# Nanobody mutations at a helical surface of a Nitrosotenuis protein

The surface covered by the binder is a mostly helical patch on the Nitrosopumilus output domain-containing protein from Nitrosotenuis. It combines nonpolar side chains with several charged ones. The binder is a 124-residue nanobody (VHH) that reaches this patch with its three loops, CDR1, CDR2 and CDR3.

Target sequence, possibly one domain of the protein: MDTENNAKRALLAFAVESTLLRMGKPVYEKVTSKLEKDYNCYIPDCQENPEFLKRVLQDIFGDAYDDIINEIRTELGEFISQKYFDDFIKTLAR

Starting nanobody: QVQLVESGGGLVQAGGSLRLSCAASRYDSSFKQMAWFRRAPGKEREFVAAIYPFIDIAYYADSVKGRFTISRDHAKNTVSLQMNSLRPEDTAVYYCAISRSLNYKLTVSTINYWGQGTRVTVSA

All structures and outcomes here are model predictions, not experimental results. Residues are numbered sequentially along each chain, without an antibody numbering scheme.

At the start, binder K32 in CDR1 forms a salt bridge with target D67. In CDR2, Y52, F54, I55 and I57 together cover target M23, P26, V27, K30, I60, F61 and A64. In CDR3, L102, N103 and Y104 meet target R22, M23, G24 and E71. Each trial mutates the best design so far, called the reference, and is compared with it.

## Contacts around target R22 and M23

In trial 1, the Y52V and N103E variant shows a loss of predicted affinity. In the reference, binder Y52 lies against target M23 and V27 and hydrogen-bonds to the M23 backbone, while binder N103 hydrogen-bonds to target R22. The variant cannot be placed reliably on the target. Valine lacks the reach and hydroxyl of tyrosine, which may matter, but either mutation could be responsible.

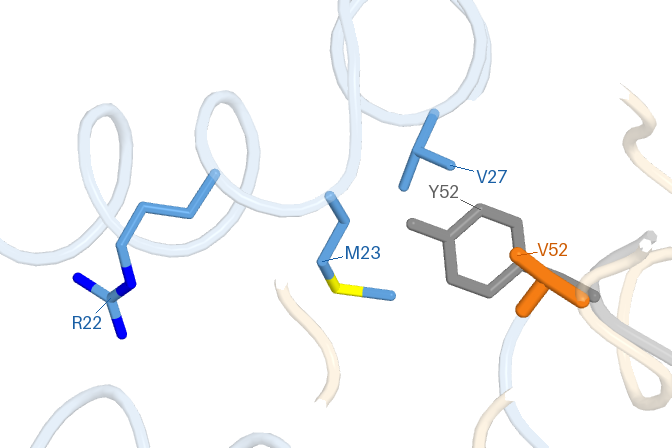
Y52V is shown with target R22, M23 and V27, with the old side chain in gray, the new one in orange and target residues in blue. Dashes in these pictures mark polar contacts in a single prediction; the discussion ignores those that don't recur across predictions.

With L102W and N103G in trial 2, predicted binding suffers. Binder L102 normally rests against target M23 and E71, and no dependable arrangement emerges for the variant. Tryptophan may be too bulky for the site, while glycine removes the side chain that bonds to target R22.

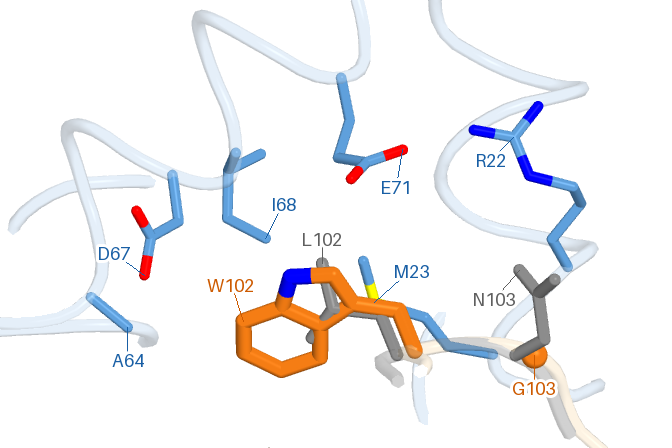
L102W and N103G are shown with target R22, M23, A64, D67, I68 and E71.

Trial 3 makes N103G alone, and engagement with the target is expected to fade. The binder's position is again uncertain, so this mutation is harmful by itself. The likely causes are loss of the hydrogen bond to target R22 and the flexibility that glycine adds to a loop.

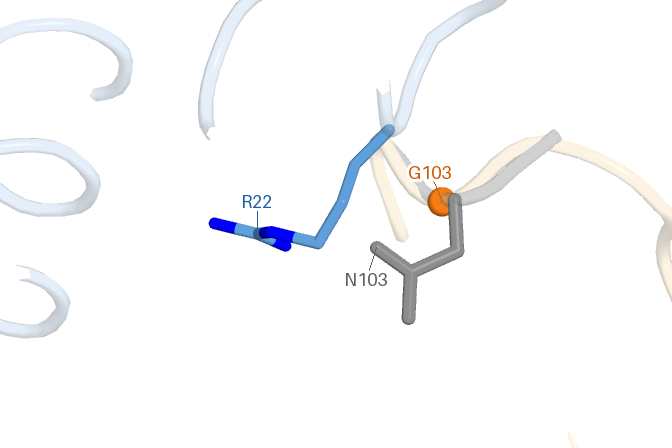
N103G is shown beside target R22.

## Loop positions outside the contact surface

In trial 4, Q33P gives a large gain in predicted affinity and becomes the reference. Neither glutamine nor proline at this CDR1 position makes a steady target contact, but the contacts around it change. Binder F31 now packs against target D67, I68 and E71. Binder K32 loses its packing and salt bridge with target D67, and binder Y52 loses its hydrogen bond to the target M23 backbone. Proline restricts backbone geometry and plausibly favors a loop shape that presents residue 31 to the helix, an arrangement that appears to outweigh the lost polar contacts.

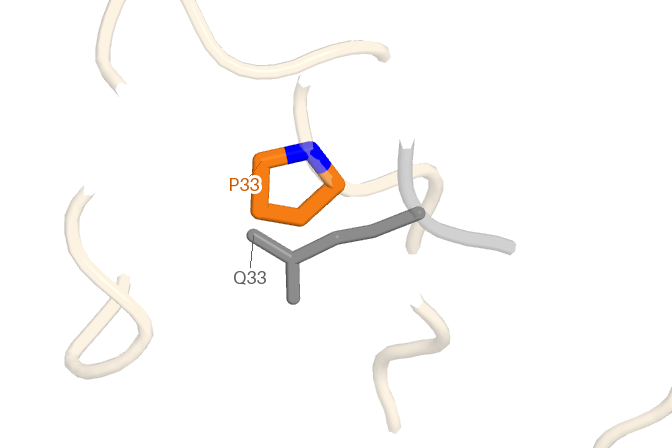
Q33P is shown, with no target residue close enough to draw.

When trial 5 adds P53L and K105V, predicted binding improves, and both mutations are carried forward. Neither position touches the target consistently, before or after. Relative to the previous reference, binder F54 gains packing against target F61, a contact also seen in the starting design. Replacing the adjacent proline may let that ring settle, although the two mutations are not tested separately.

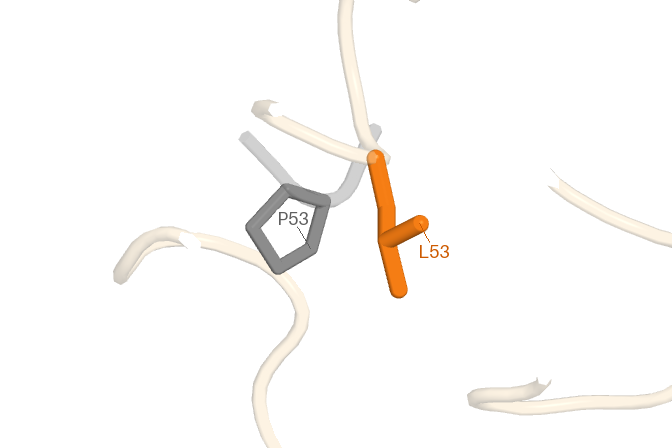
P53L is shown, with no target residue within drawing range.

## CDR3 and its neighboring positions

In trial 6, the Y104M and I111V variant is predicted to engage the target less well. Binder M104 keeps the tyrosine's backbone hydrogen bond with target R22 and its packing against target M23 and G24. Binder position 111 has no steady contact in either form, and binder N103 gains a hydrogen bond to target R22. These contacts do not explain the decline.

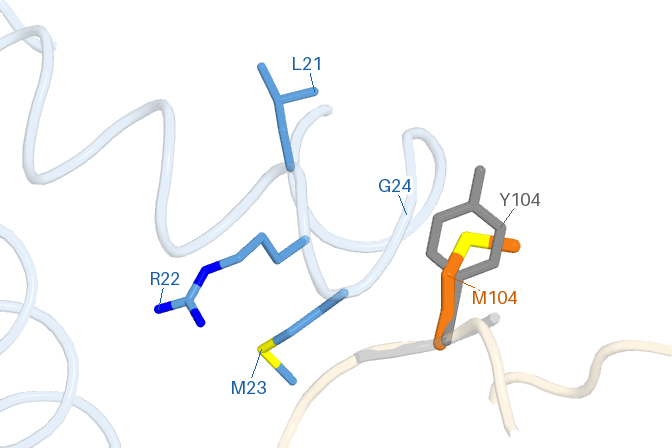
Y104M is shown with target L21, R22, M23 and G24.

Trial 7 combines L102T and Y104E, for a large loss of predicted affinity. In the reference, binder L102 contacts target R22, M23 and E71, and binder Y104 covers target M23 and G24. The variant has no reliable placement. A short polar residue and a charged one probably make a poor cover for the methionine, though their individual effects are unknown.

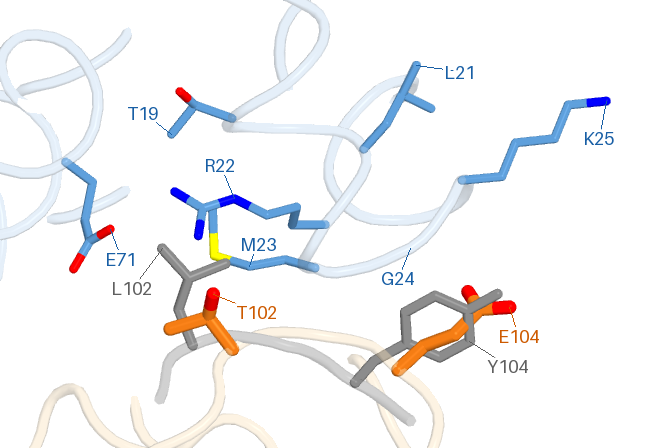
L102T and Y104E are laid onto the reference pose, near target T19, R22, M23, G24 and E71.

With V108P in trial 8, predicted binding is essentially unaffected, and the reference stays. Neither residue makes a lasting target contact, and this part of CDR3 appears to tolerate proline without benefiting from it.

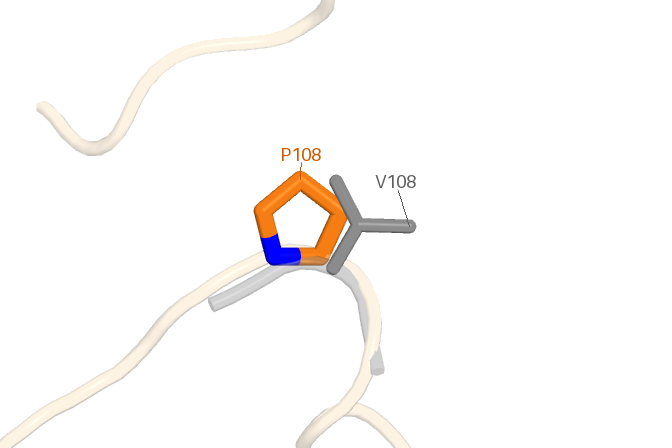
V108P is shown, with no target residue near enough to include.

In trial 9, the N103D variant's engagement is expected to remain about steady. Binder N103 packs against target R22, whereas aspartate forms a salt bridge with it, and binder F31 gains contact with target M23. The cost of removing water from the charged groups may offset their attraction. The reference keeps N103.

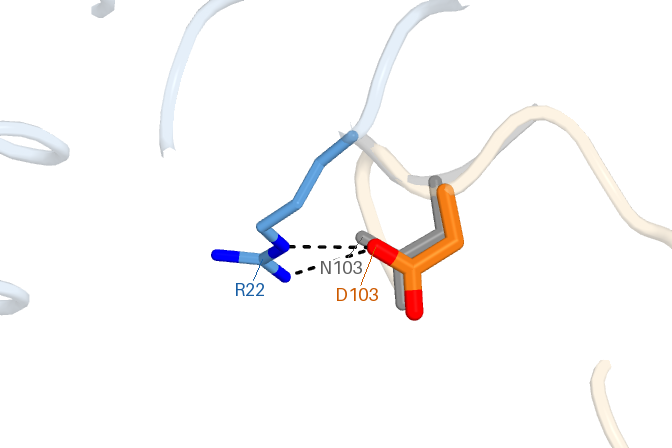
N103D is shown next to target R22.

## CDR1 and CDR2 side chains facing the helices

In trial 10, F31L with Y52N produces a large loss of predicted affinity. Binder F31 spans target F61, A64, D67, I68 and E71 in the reference, and binder Y52 leans on target M23. No trustworthy complex is obtained with both rings replaced. Asparagine may be too short and polar for the methionine, but leucine could also contribute.

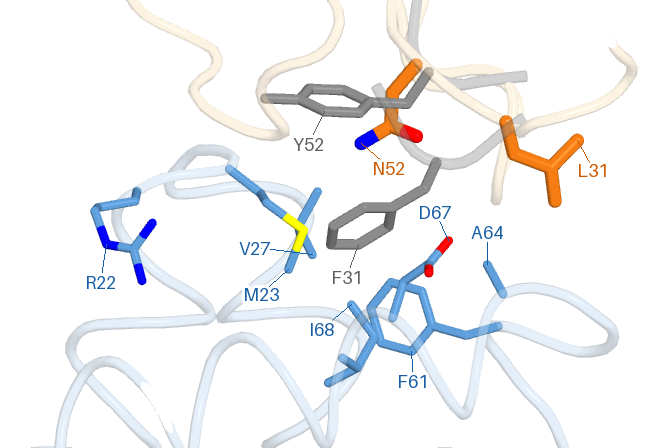
F31L and Y52N are shown with target R22, M23, V27, F61, A64, D67 and I68.

With Y59R in trial 11, predicted binding suffers severely. Binder Y59 hydrogen-bonds to the backbone of target M23 and packs against target P26, and the arginine variant finds no well-defined position. Arginine can donate hydrogen bonds, but its flexible, charged chain probably cannot replace an aromatic ring lying against proline.

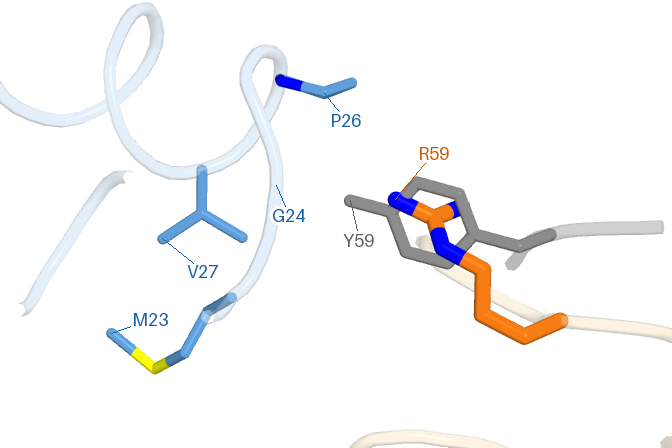
Y59R is shown with target M23, G24, P26 and V27.

Trial 12 pairs Y59Q with N103W, and modelled engagement fades sharply. The variant's contacts cannot be assigned with confidence. Glutamine removes the ring that meets target P26, while tryptophan adds bulk beside target R22. The result fits a need for tyrosine at binder position 59 without isolating it.

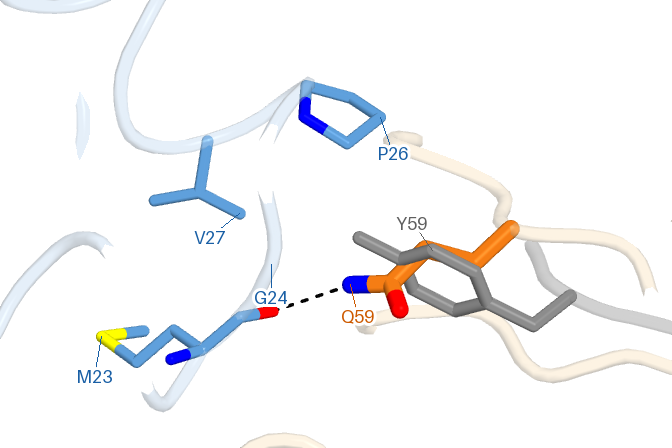
Y59Q is shown with target M23, G24, P26 and V27.

In trial 13, F31I yields a gain in predicted affinity and enters the reference. Isoleucine keeps contact with target F61, D67 and I68 but gives up the phenylalanine's contacts with target A64 and E71. The compact, branched side chain may fit this part of the helix more snugly, suggesting that fit matters more here than reach.

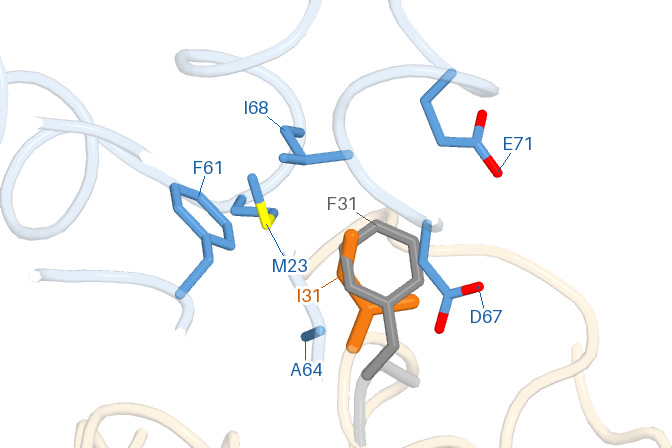
F31I is shown with target M23, F61, A64, D67, I68 and E71.

## Contacts across the three loops

With I31F and N103G in trial 14, predicted binding suffers greatly. The restored binder F31 touches target M23, A64, D67, I68 and E71, but not F61. Binder G103 only grazes target R22, where asparagine packs against it. Earlier single mutations favor both I31 over phenylalanine and N103 over glycine, so both changes probably contribute.

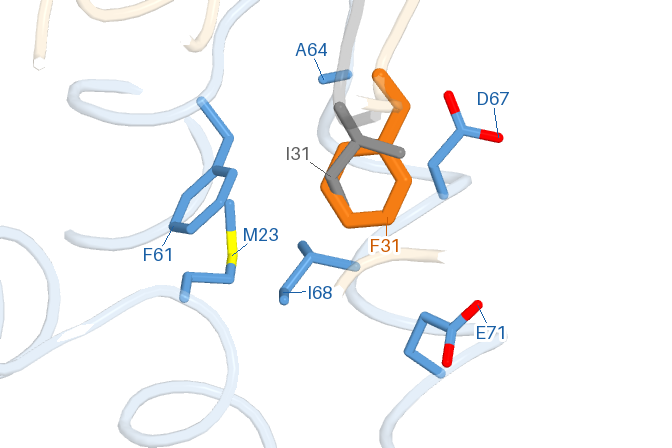
I31F is shown among target M23, F61, A64, D67, I68 and E71.

In trial 15, the N103G and V105N variant's engagement is expected to weaken. Glycine again leaves little contact with target R22, and binder position 105 has no steady contact as either residue. Binder L102 gains packing against target T19, evidently without compensating. Glycine is the likely liability given trial 3, though V105N may play a part.

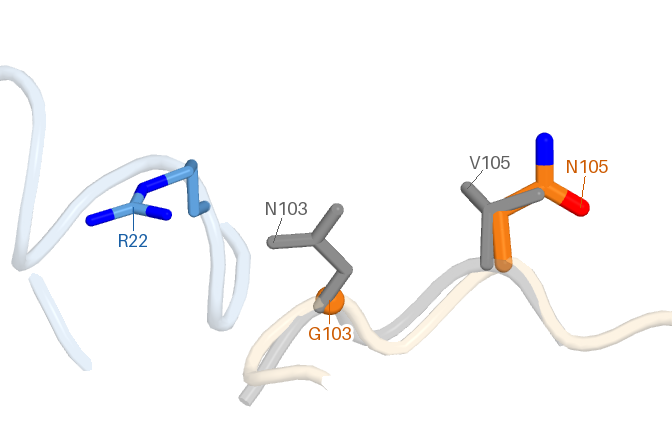
N103G and V105N are shown with target R22.

In trial 16, Y59I brings a large loss of predicted affinity. No convincing binding geometry remains. Isoleucine is nonpolar, but it has neither a hydroxyl for the target M23 backbone nor a flat face for target P26, so hydrophobicity alone appears insufficient.

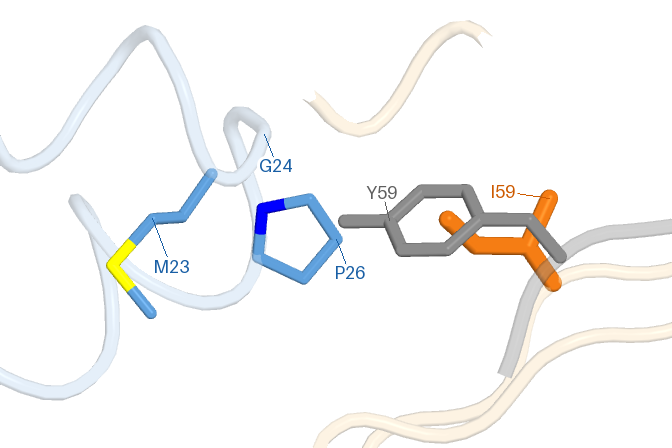
Y59I is shown with target M23, G24 and P26.

When trial 17 introduces I55P and Y59F, predicted binding deteriorates sharply. Binder I55 contacts target V27, K30 and I60 in the reference, and the variant's placement is unresolved. Proline may distort CDR2 and reduce that packing. Phenylalanine keeps the ring at binder position 59 but cannot make its hydrogen bond, although this pair does not establish how much the hydroxyl matters.

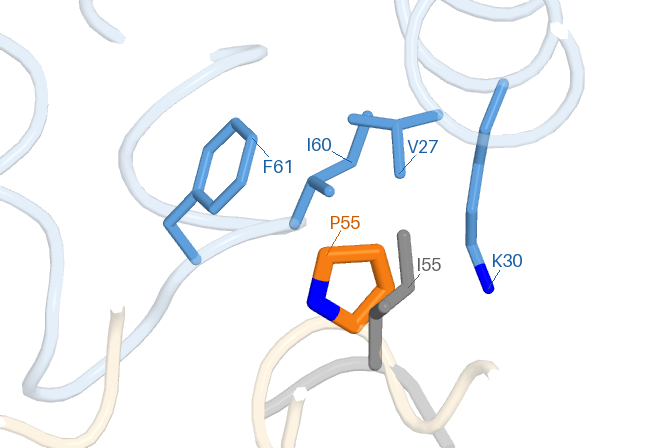
I55P is shown with target V27, K30, I60 and F61.

Trial 18 makes the reversion P33Q, and modelled engagement falls steeply. Binder position 33 still has no steady contact, yet the nanobody shifts on the target. Binder K32 recovers its packing and salt bridge with target D67, and binder Y52 its hydrogen bond to the target M23 backbone. Meanwhile, binder I31 loses target F61 and D67, and binder F54 loses target M23. This largely mirrors trial 4 and supports the inference that proline organizes CDR1.

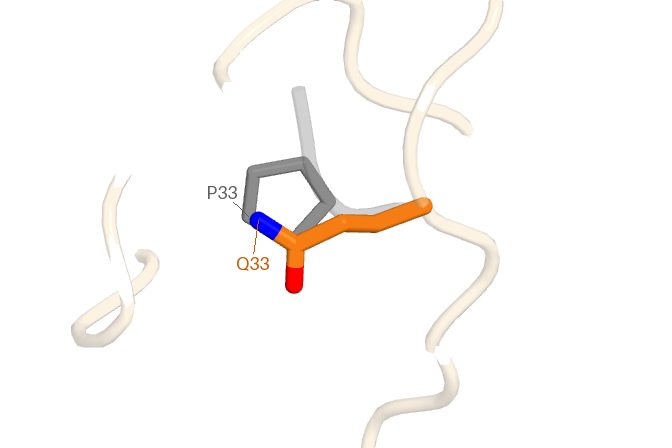
P33Q is shown, with no target residue close enough to appear.

In trial 19, Y52I with I57F gives a large loss of predicted affinity. In the reference, binder Y52 contacts target M23, and binder I57 lies on target P26 and V27. The variant cannot be positioned reliably. Both replacements are hydrophobic, so side-chain shape probably matters at one or both sites.

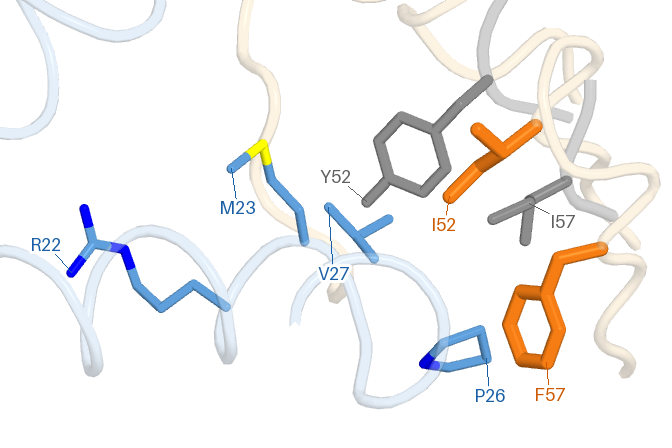
Y52I and I57F are shown with target R22, M23, P26 and V27.

## The complete interface

The best design is the reference from trial 13, carrying F31I, Q33P, P53L and K105V. It is predicted to bind far better than the starting nanobody, and its interface is modelled with confidence.

Final sequence: QVQLVESGGGLVQAGGSLRLSCAASRYDSSIKPMAWFRRAPGKEREFVAAIYLFIDIAYYADSVKGRFTISRDHAKNTVSLQMNSLRPEDTAVYYCAISRSLNYVLTVSTINYWGQGTRVTVSA

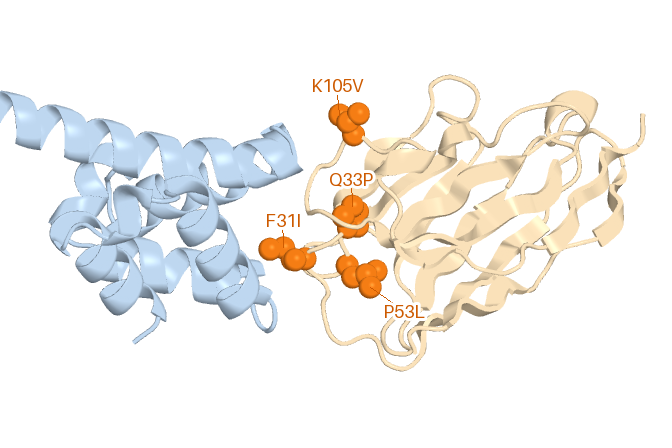
The final complex is shown with the target in pale blue, the binder in pale orange and side chains that differ from the start as orange spheres.

The predictions favor a binder that covers the nonpolar surface around target M23, V27 and F61 with closely fitting side chains. In CDR1, they favor proline at 33, apparently for loop shape, and isoleucine over phenylalanine at 31, against target F61, D67 and I68. Binder S29 adds a hydrogen bond to target D67. Binder L53 and V105 are favored as a pair, without steady contacts of their own.

In CDR2, the clearest preference is tyrosine at 59, offering a ring to target P26 and a hydrogen bond to the target M23 backbone. The binder's aromatic Y52 and F54 and branched I55 and I57 complete this face, although F54 is never mutated and the others change only in pairs. In CDR3, the predictions favor keeping L102 and Y104 over target M23, with asparagine or aspartate at binder position 103 beside target R22.

The changes to avoid in the binder are glycine at 103, arginine or isoleucine at 59, and a return to glutamine at 33, and probably also polar replacements around target M23. A salt bridge is no guarantee of better predicted binding: the one to target R22 brings no clear gain, and the one to target D67 belongs to the less favored arrangement of CDR1.